Nanobody edits against Psychroflexus phosphoribosylpyrophosphate synthetase

The starting design was a nanobody modelled to meet its target, a Psychroflexus phosphoribosylpyrophosphate synthetase sequence, mainly through CDR3. Every structure and outcome here was computed, and no binding was measured.

Target: MDTQTLSQKIEELKQKGYLVNYSVKDNRIVNQDEKIELKIDDLIIDDFFRFEGMSNPSDTSILYAINTENGKKGTLVEGYGVNSSISKALAEKIK

Starting design: QVQLQESGGGLVMTGGSLRLSCAVSGRISNIKIIAWFRQAPGKEREFVSGMSRIRRKTYSADSVKDRFTISRDKTKNTVYLQMNSLKPEDTAVYYCAAINRFVLNVKYWLKSTDYWGQGTQVTVSS

Folding the sequences together gives this model.
Amino acid sequence: MDTQTLSQKIEELKQKGYLVNYSVKDNRIVNQDEKIELKIDDLIIDDFFRFEGMSNPSDTSILYAINTENGKKGTLVEGYGVNSSISKALAEKIK
Amino acid sequence: QVQLQESGGGLVMTGGSLRLSCAVSGRISNIKIIAWFRQAPGKEREFVSGMSRIRRKTYSADSVKDRFTISRDKTKNTVYLQMNSLKPEDTAVYYCAAINRFVLNVKYWLKSTDYWGQGTQVTVSS
């Protein structure tokens, strides 16, 4: 089991070239300056990592290592829940 | 880490049937998508049929969806492509492909494939 924190894993991914900070806005994936938009169906998720809250496992965050058609790699963090746009598109859950 | 072995190819008459097999070994639990692609002489490799654990769905190219069926035998870790009503245009080398990444849109499956088998020849004579 990996003892890394969310922040440590993000830094590891940045060193592997995942430099763009993606987020979800209005069910679209955008970069930090909100100038690049992606449809969720066009994502290539290279990997993902689950981080549970220390005192409450329902405080789970998921970190995605995102690739794109044009090769601009980045990270995206979503909280666990029914409102997560990426989780709704996935049938298989992270262990 | 993943090895794919195709079998079942051969020569068949127009209208005939073949069943291709793809035996999967190695780190099978990481595989999200298994798909069949094919490549005819002088043409680019094209998607035929595949199955996704991400969407829990199977997919087939429009040109084959009424004739080809993909299936899986979990106990043998084997994926099958049942090909019926074969036509000369189905002549190609057929490749099994495995994808470990979460790729939602089928149009990115070719470029996202992590592992390929060596291929099996299917020849449909008239």
């Amino acid at each position: 089991m990996d003892t890394q924190t969310l922040s440590q894993k993000i830094e590891e991914l940045k060193q592997k070239g995942y430099l763009v900070n993606y987020s979800v806005k209005d069910n679209r994936i955008v970069n930090q300056d909100e100038k690049i938009e992606l449809k969720i169906d066009d994502l290539i998720i290279d990997d993902f990592f689950r981080f549970e809250g220390m005192s409450n496992p329902s405080d789970t965050s998921i970190l995605y290592a995102i690739n794109t058609e044009n090769g601009k790699k980045g990270t995206l963090v979503e909280g666990y829940g029914v409102n997560s746009s990426i989780s709704k598109a996935l049938a298989e859950k992270i262990k | 880490q993943v090895q794919l072995q195709e079998s079942g190819g051969g020569l068949v008459m127009t209208g005939g049937s073949l069943r291709l097999s793809c035996a999967v070994s190695g780190r099978i639990s990481n595989i999200k998508i298994i798909a069949w692609f094919r490549q005819a002489p002088g043409k680019e490799r094209e998607f035929v049929s595949g199955m996704s654990r991400i969407r829990r769905k199977t997919y087939s190219a429009d040109s084959v969806k009424d004739r080809f069926t993909i299936s899986r035998d979990k106990t043998k870790n084997t994926v099958y492509l049942q090909m019926n009503s074969l036509k000369p245009e189905d002549t190609a080398v057929y490749y099994c492909a495995a994808i470990n990444r979460f790729v939602l849109n089928v149009k990115y499956w070719l470029k996202s494939t992590d592992y390929w088998g060596q291929g099996t020849q299917v020849t449909v004579s008239s």

Numbering runs sequentially along each chain, with no antibody scheme. Binder R101, F102 and V103 lay along a target strand: R101 formed a salt bridge with D46, V103 touched I44, and F102 paired its backbone with I45 while packing against I45, F48 and L90. Binder L104 rested on the target's helical I40 and D41. Binder N105, Y108 and K111 hydrogen-bonded to the acidic patch of D41, D42 and E69, and CDR2's R55 formed a salt bridge with D41. Each trial edited the binder and was compared with the incumbent, the best design so far.

The first trial, N105->V/Y108->N, came out far behind in the prediction. N105 had hydrogen-bonded to target D41 and D42, and Y108 had bonded to and packed against D42 and E69. Valine has no polar side chain and asparagine lacks tyrosine's reach, which may explain why the variant had no reliable placement.

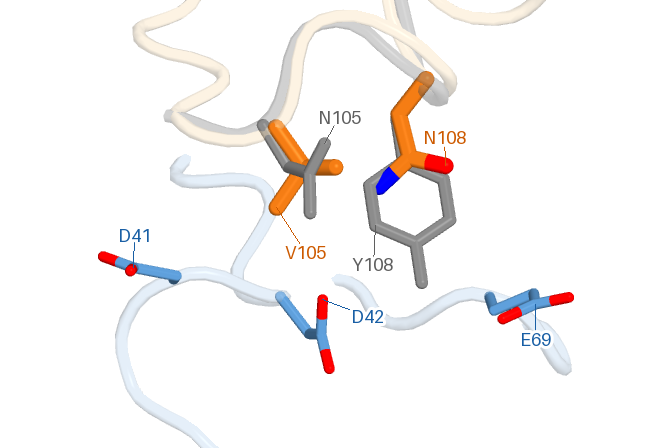
N105->V/Y108->N laid onto the earlier pose by target D41, D42 and E69, with old side chains gray, new ones orange and target residues blue. The close-ups each come from a single predicted structure, whose polar contacts are dashed; the text counts only contacts that most of the models share.

V103->W/K111->H scored far below the incumbent. V103's contact with target I44 and K111's bond to the E69 backbone gave way to an uncertain pose. Tryptophan may have been too bulky beside the strand, though histidine could also have been responsible.

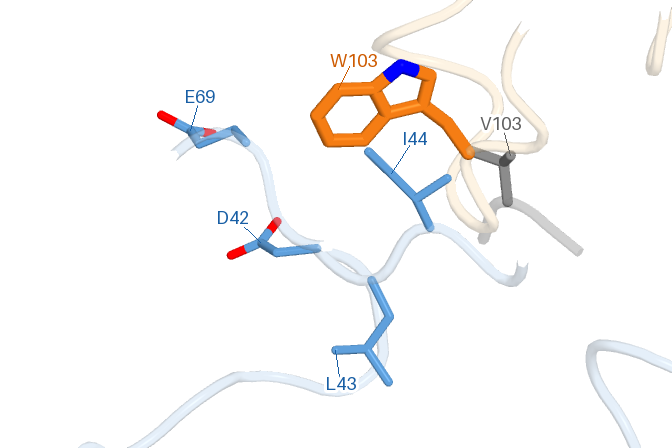
V103->W with target D42, L43, I44 and E69.

With R101->Y/F102->L, the modelled interaction got much weaker. Tyrosine could not keep the salt bridge to target D46, and leucine offered less surface to I45, F48 and L90. Either loss might account for the lack of a dependable pose.

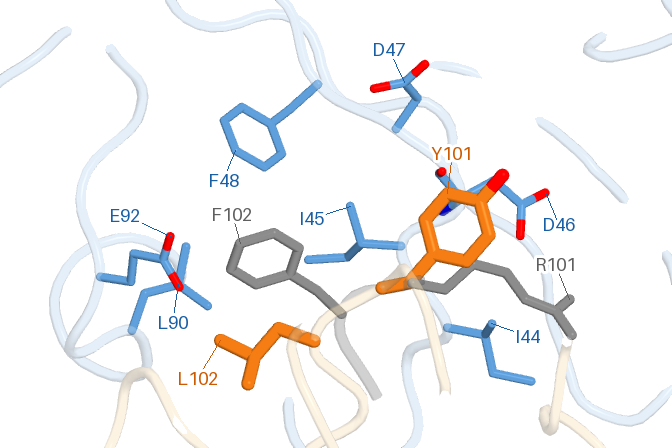
R101->Y/F102->L laid onto the earlier pose by target I45, D46, F48 and L90.

L104->N/N105->G badly underperformed in silico, and its position on the target was unresolved. Asparagine put a polar group where leucine had covered target I40, while glycine removed the side chain that bonded to D42 and probably loosened the loop.

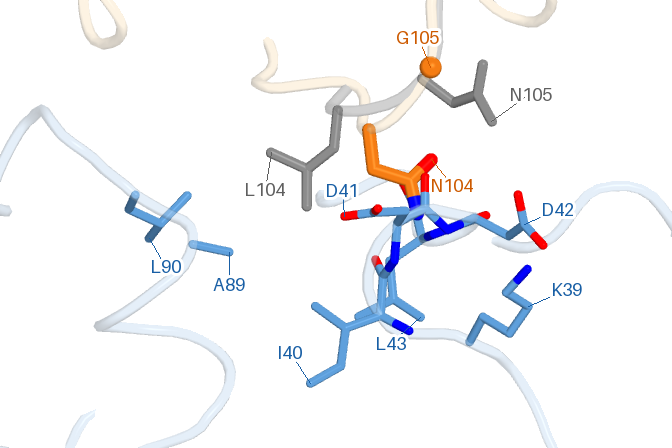
L104->N/N105->G laid onto the earlier pose by target I40, D41 and D42.

R53->K/V103->I scored about level with the incumbent and was not kept. Isoleucine, branched like valine, still packed on target I44, and CDR2 position 53 had no lasting contact either way. Binder I54 gained target L90 while R55 lost its salt bridge to D41, possibly an even trade.

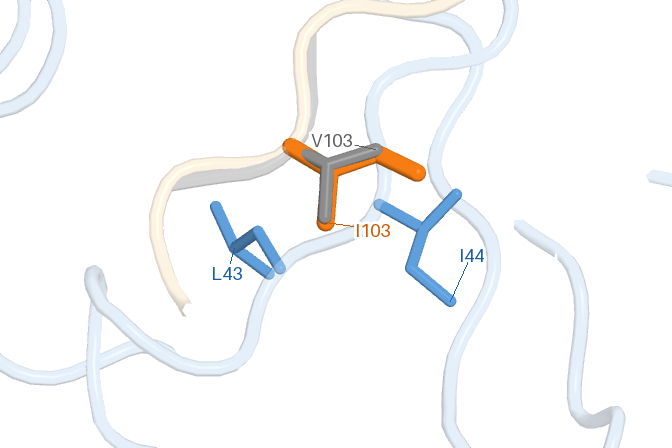
V103->I with target L43 and I44.

R53->D/Y108->N was expected to be a weaker binder, and its pose was uncertain. R53 had made no stable contact, so suspicion fell again on losing the tyrosine at target D42 and E69. The added negative charge could also have counted against it near an acidic surface.

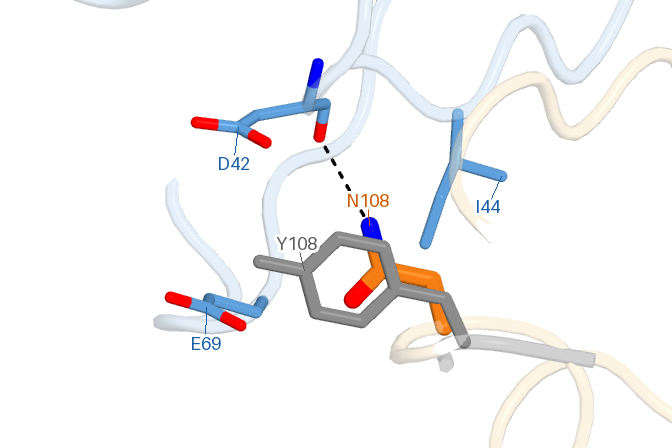
Y108->N with target D42, I44 and E69.

The prediction put V103->L/K111->N far behind. Leucine changed the branching of the side chain on target I44, and asparagine was shorter than the lysine that had reached the E69 backbone. No trustworthy pose emerged to distinguish these effects.

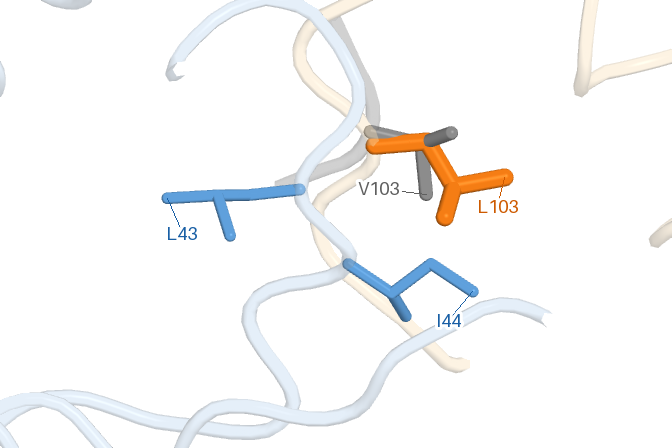
V103->L with target L43 and I44.

K107->I/S112->D also scored far below the incumbent, with no settled pose. These CDR3 residues had only grazed target D42 and I44, respectively, so lost contacts explain little. Removing a positive charge and adding a negative one near the acidic patch may have mattered.

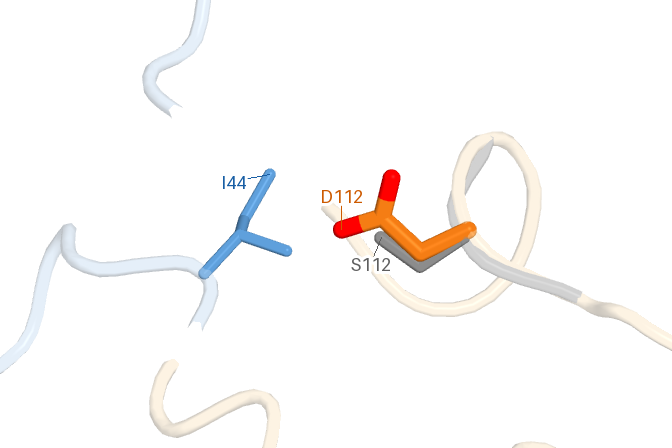
S112->D laid onto the earlier pose by target I44.

N30->D/S52->N left the modelled interaction essentially unchanged and was not kept. CDR1 position 30 stayed out of contact, while N52 in CDR2 gained a hydrogen bond to the target's K93 backbone. Binder L104 picked up L90 and K93, and R55 reached K95, but R55 lost D41 and F102 lost L90. The gains and losses apparently cancelled.

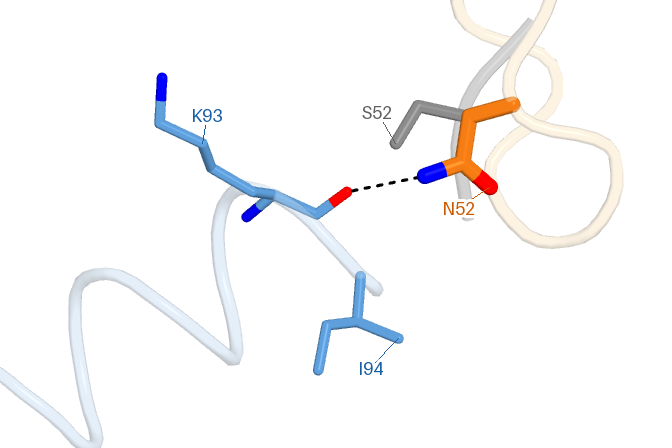
S52->N with target K93 and I94.

K32->Y/I54->L underperformed in silico. Neither original residue, in CDR1 and CDR2 respectively, had touched the target consistently, and the variant could not be placed with confidence. The contacts do not explain this result.

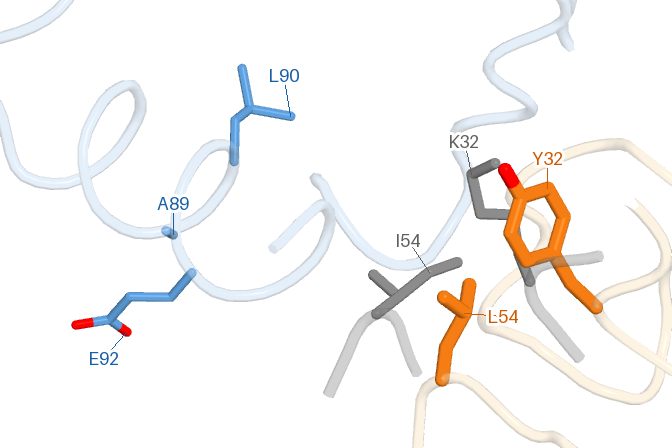
K32->Y/I54->L with target A89, L90 and E92.

L104->F/K111->R came out ahead in the prediction and became the incumbent. F104 kept leucine's contacts with target I40 and D41 and extended to K93. R111 kept the bond to the E69 backbone, added one to the T68 backbone and packed against E69. Both larger side chains plausibly helped by covering more surface, but neither was tested alone.

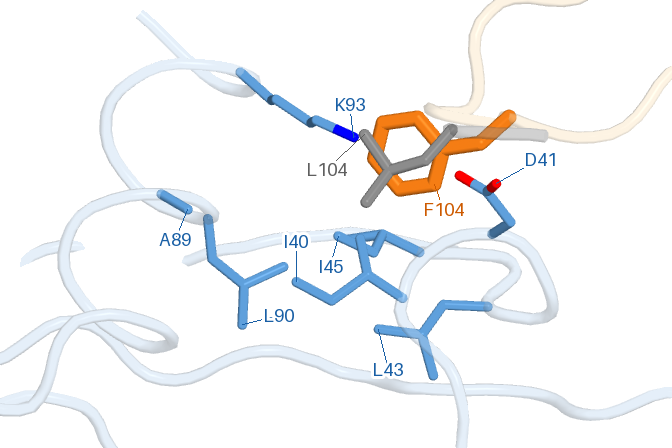
L104->F with target I40, D41, I45 and K93.

On that new incumbent, R101->H/R111->W made the modelled interaction much weaker and the pose unreliable. One arginine had paired with target D46, and the other had bonded to the T68 and E69 backbone. Histidine is short and mostly uncharged, so the D46 salt bridge was probably lost, as with tyrosine earlier. Tryptophan's bulk may have added to the cost.

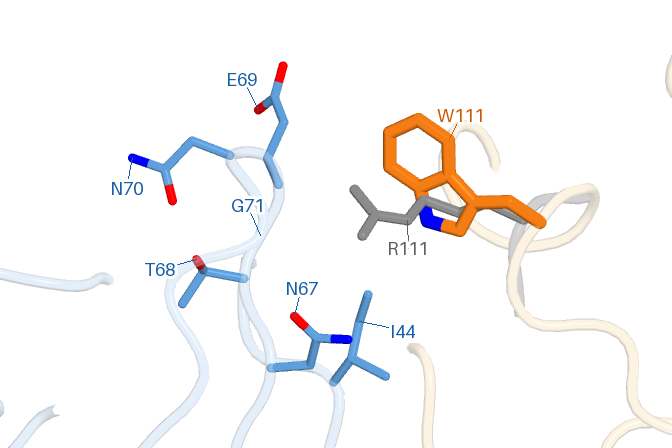
R111->W laid onto the earlier pose by target I44, T68 and E69.

F102->W/R111->S outperformed the incumbent in silico and replaced it. In the outgoing design, F102 had packed on target I45, F48, K93 and I94. W102 kept the backbone pairing with I45 and exchanged the K93 contact for D46. Binder R101 gained target I44, while Y108 lost it. Since S111 made no lasting contact, the larger ring between strand and helix was the likelier source of the gain, and the hydrogen bonds from position 111 appeared dispensable.

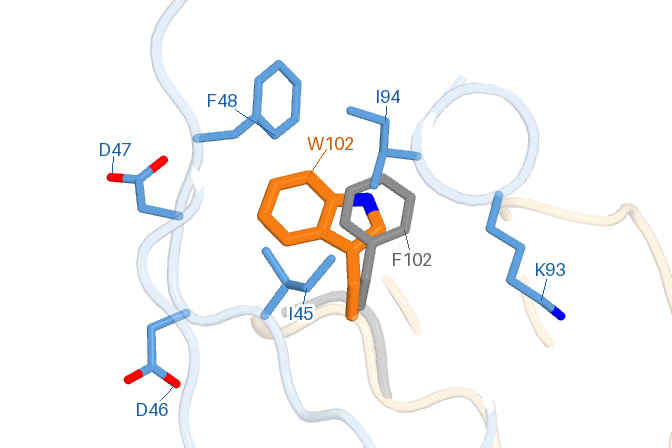
F102->W with target I45, D46, F48 and I94.

R55->S/S111->F was expected to be a stronger binder and was carried forward. By then R55 sat close to the like-charged target K93, and serine, which made no steady contact, presumably relieved that repulsion. F111 packed against target I44, T68 and E69, where serine had held nothing, although W102 lost its contact with D46. Either edit, or both, could have supplied the improvement.

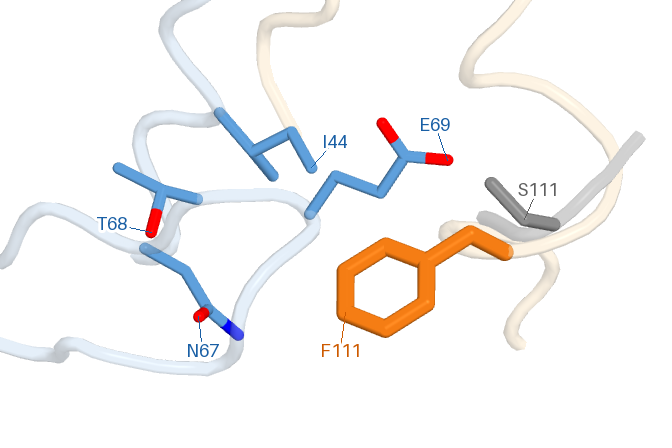
S111->F with target I44, T68 and E69.

N105->F/F111->G scored far below this incumbent and gave no convincing pose. Glycine removed the ring lying on target I44, T68 and E69. N105 now only brushed D41 and D42, but phenylalanine may have crowded those carboxylates. Because a small serine had been tolerated at 111, lost packing may not have been the whole cause.

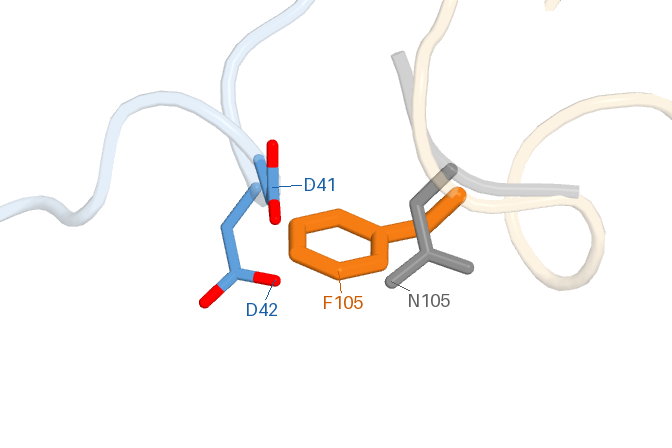
N105->F laid onto the earlier pose by target D41 and D42.

Y108->K/S112->R came out far behind in the prediction. Y108 had hydrogen-bonded to target D42 and packed on D42 and E69, while S112 had grazed I44. K108 formed salt bridges with both acids, and R112 formed one with E69. However, the pose shifted: binder W102 lost F48, and F111 lost I44 and T68. The exposed charge pairs apparently could not repay the lost packing.

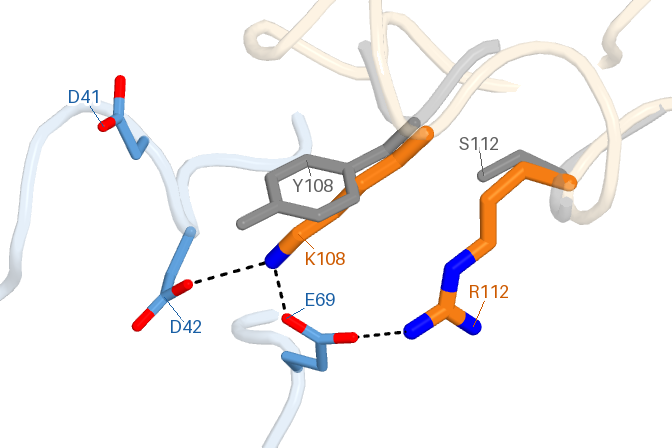
Y108->K/S112->R by target D41, D42 and E69, with the old binder laid onto the new pose.

The best design overall was the incumbent left by R55->S/S111->F. Relative to the start it carried R55->S/F102->W/L104->F/K111->F, and it scored far above the starting design, with a confidently predicted interface.

Final design: QVQLQESGGGLVMTGGSLRLSCAVSGRISNIKIIAWFRQAPGKEREFVSGMSRISRKTYSADSVKDRFTISRDKTKNTVYLQMNSLKPEDTAVYYCAAINRWVFNVKYWLFSTDYWGQGTQVTVSS

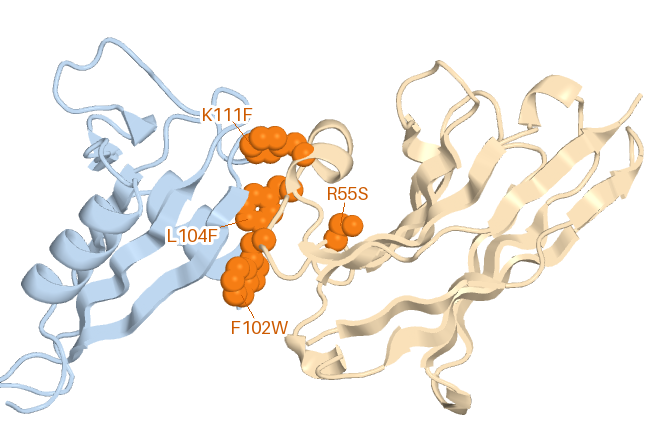
The whole final complex, with the target pale blue, the binder pale orange and side chains that differ from the start as orange spheres.

Against this target, the predictions favor a CDR3 that pairs its backbone with I45 and covers the surrounding surface with aromatic rings. In the binder, that means tryptophan at 102 against target I45, F48 and I94, and phenylalanine at 104 against I40, I45 and K93. Phenylalanine at 111 suits I44, T68 and E69, though that position accepted several kinds of side chain. The predictions also favor keeping arginine at 101 for D46, valine or isoleucine at 103 for I44, and tyrosine at 108 for D42 and E69. Every variant that replaced binder R101, N105 or Y108 fell behind, although all edits came in pairs, which limits blame on any one position. The models suggest avoiding positive charge beside target K93, added negative charge near the acidic patch, and salt bridges gained at the expense of aromatic packing.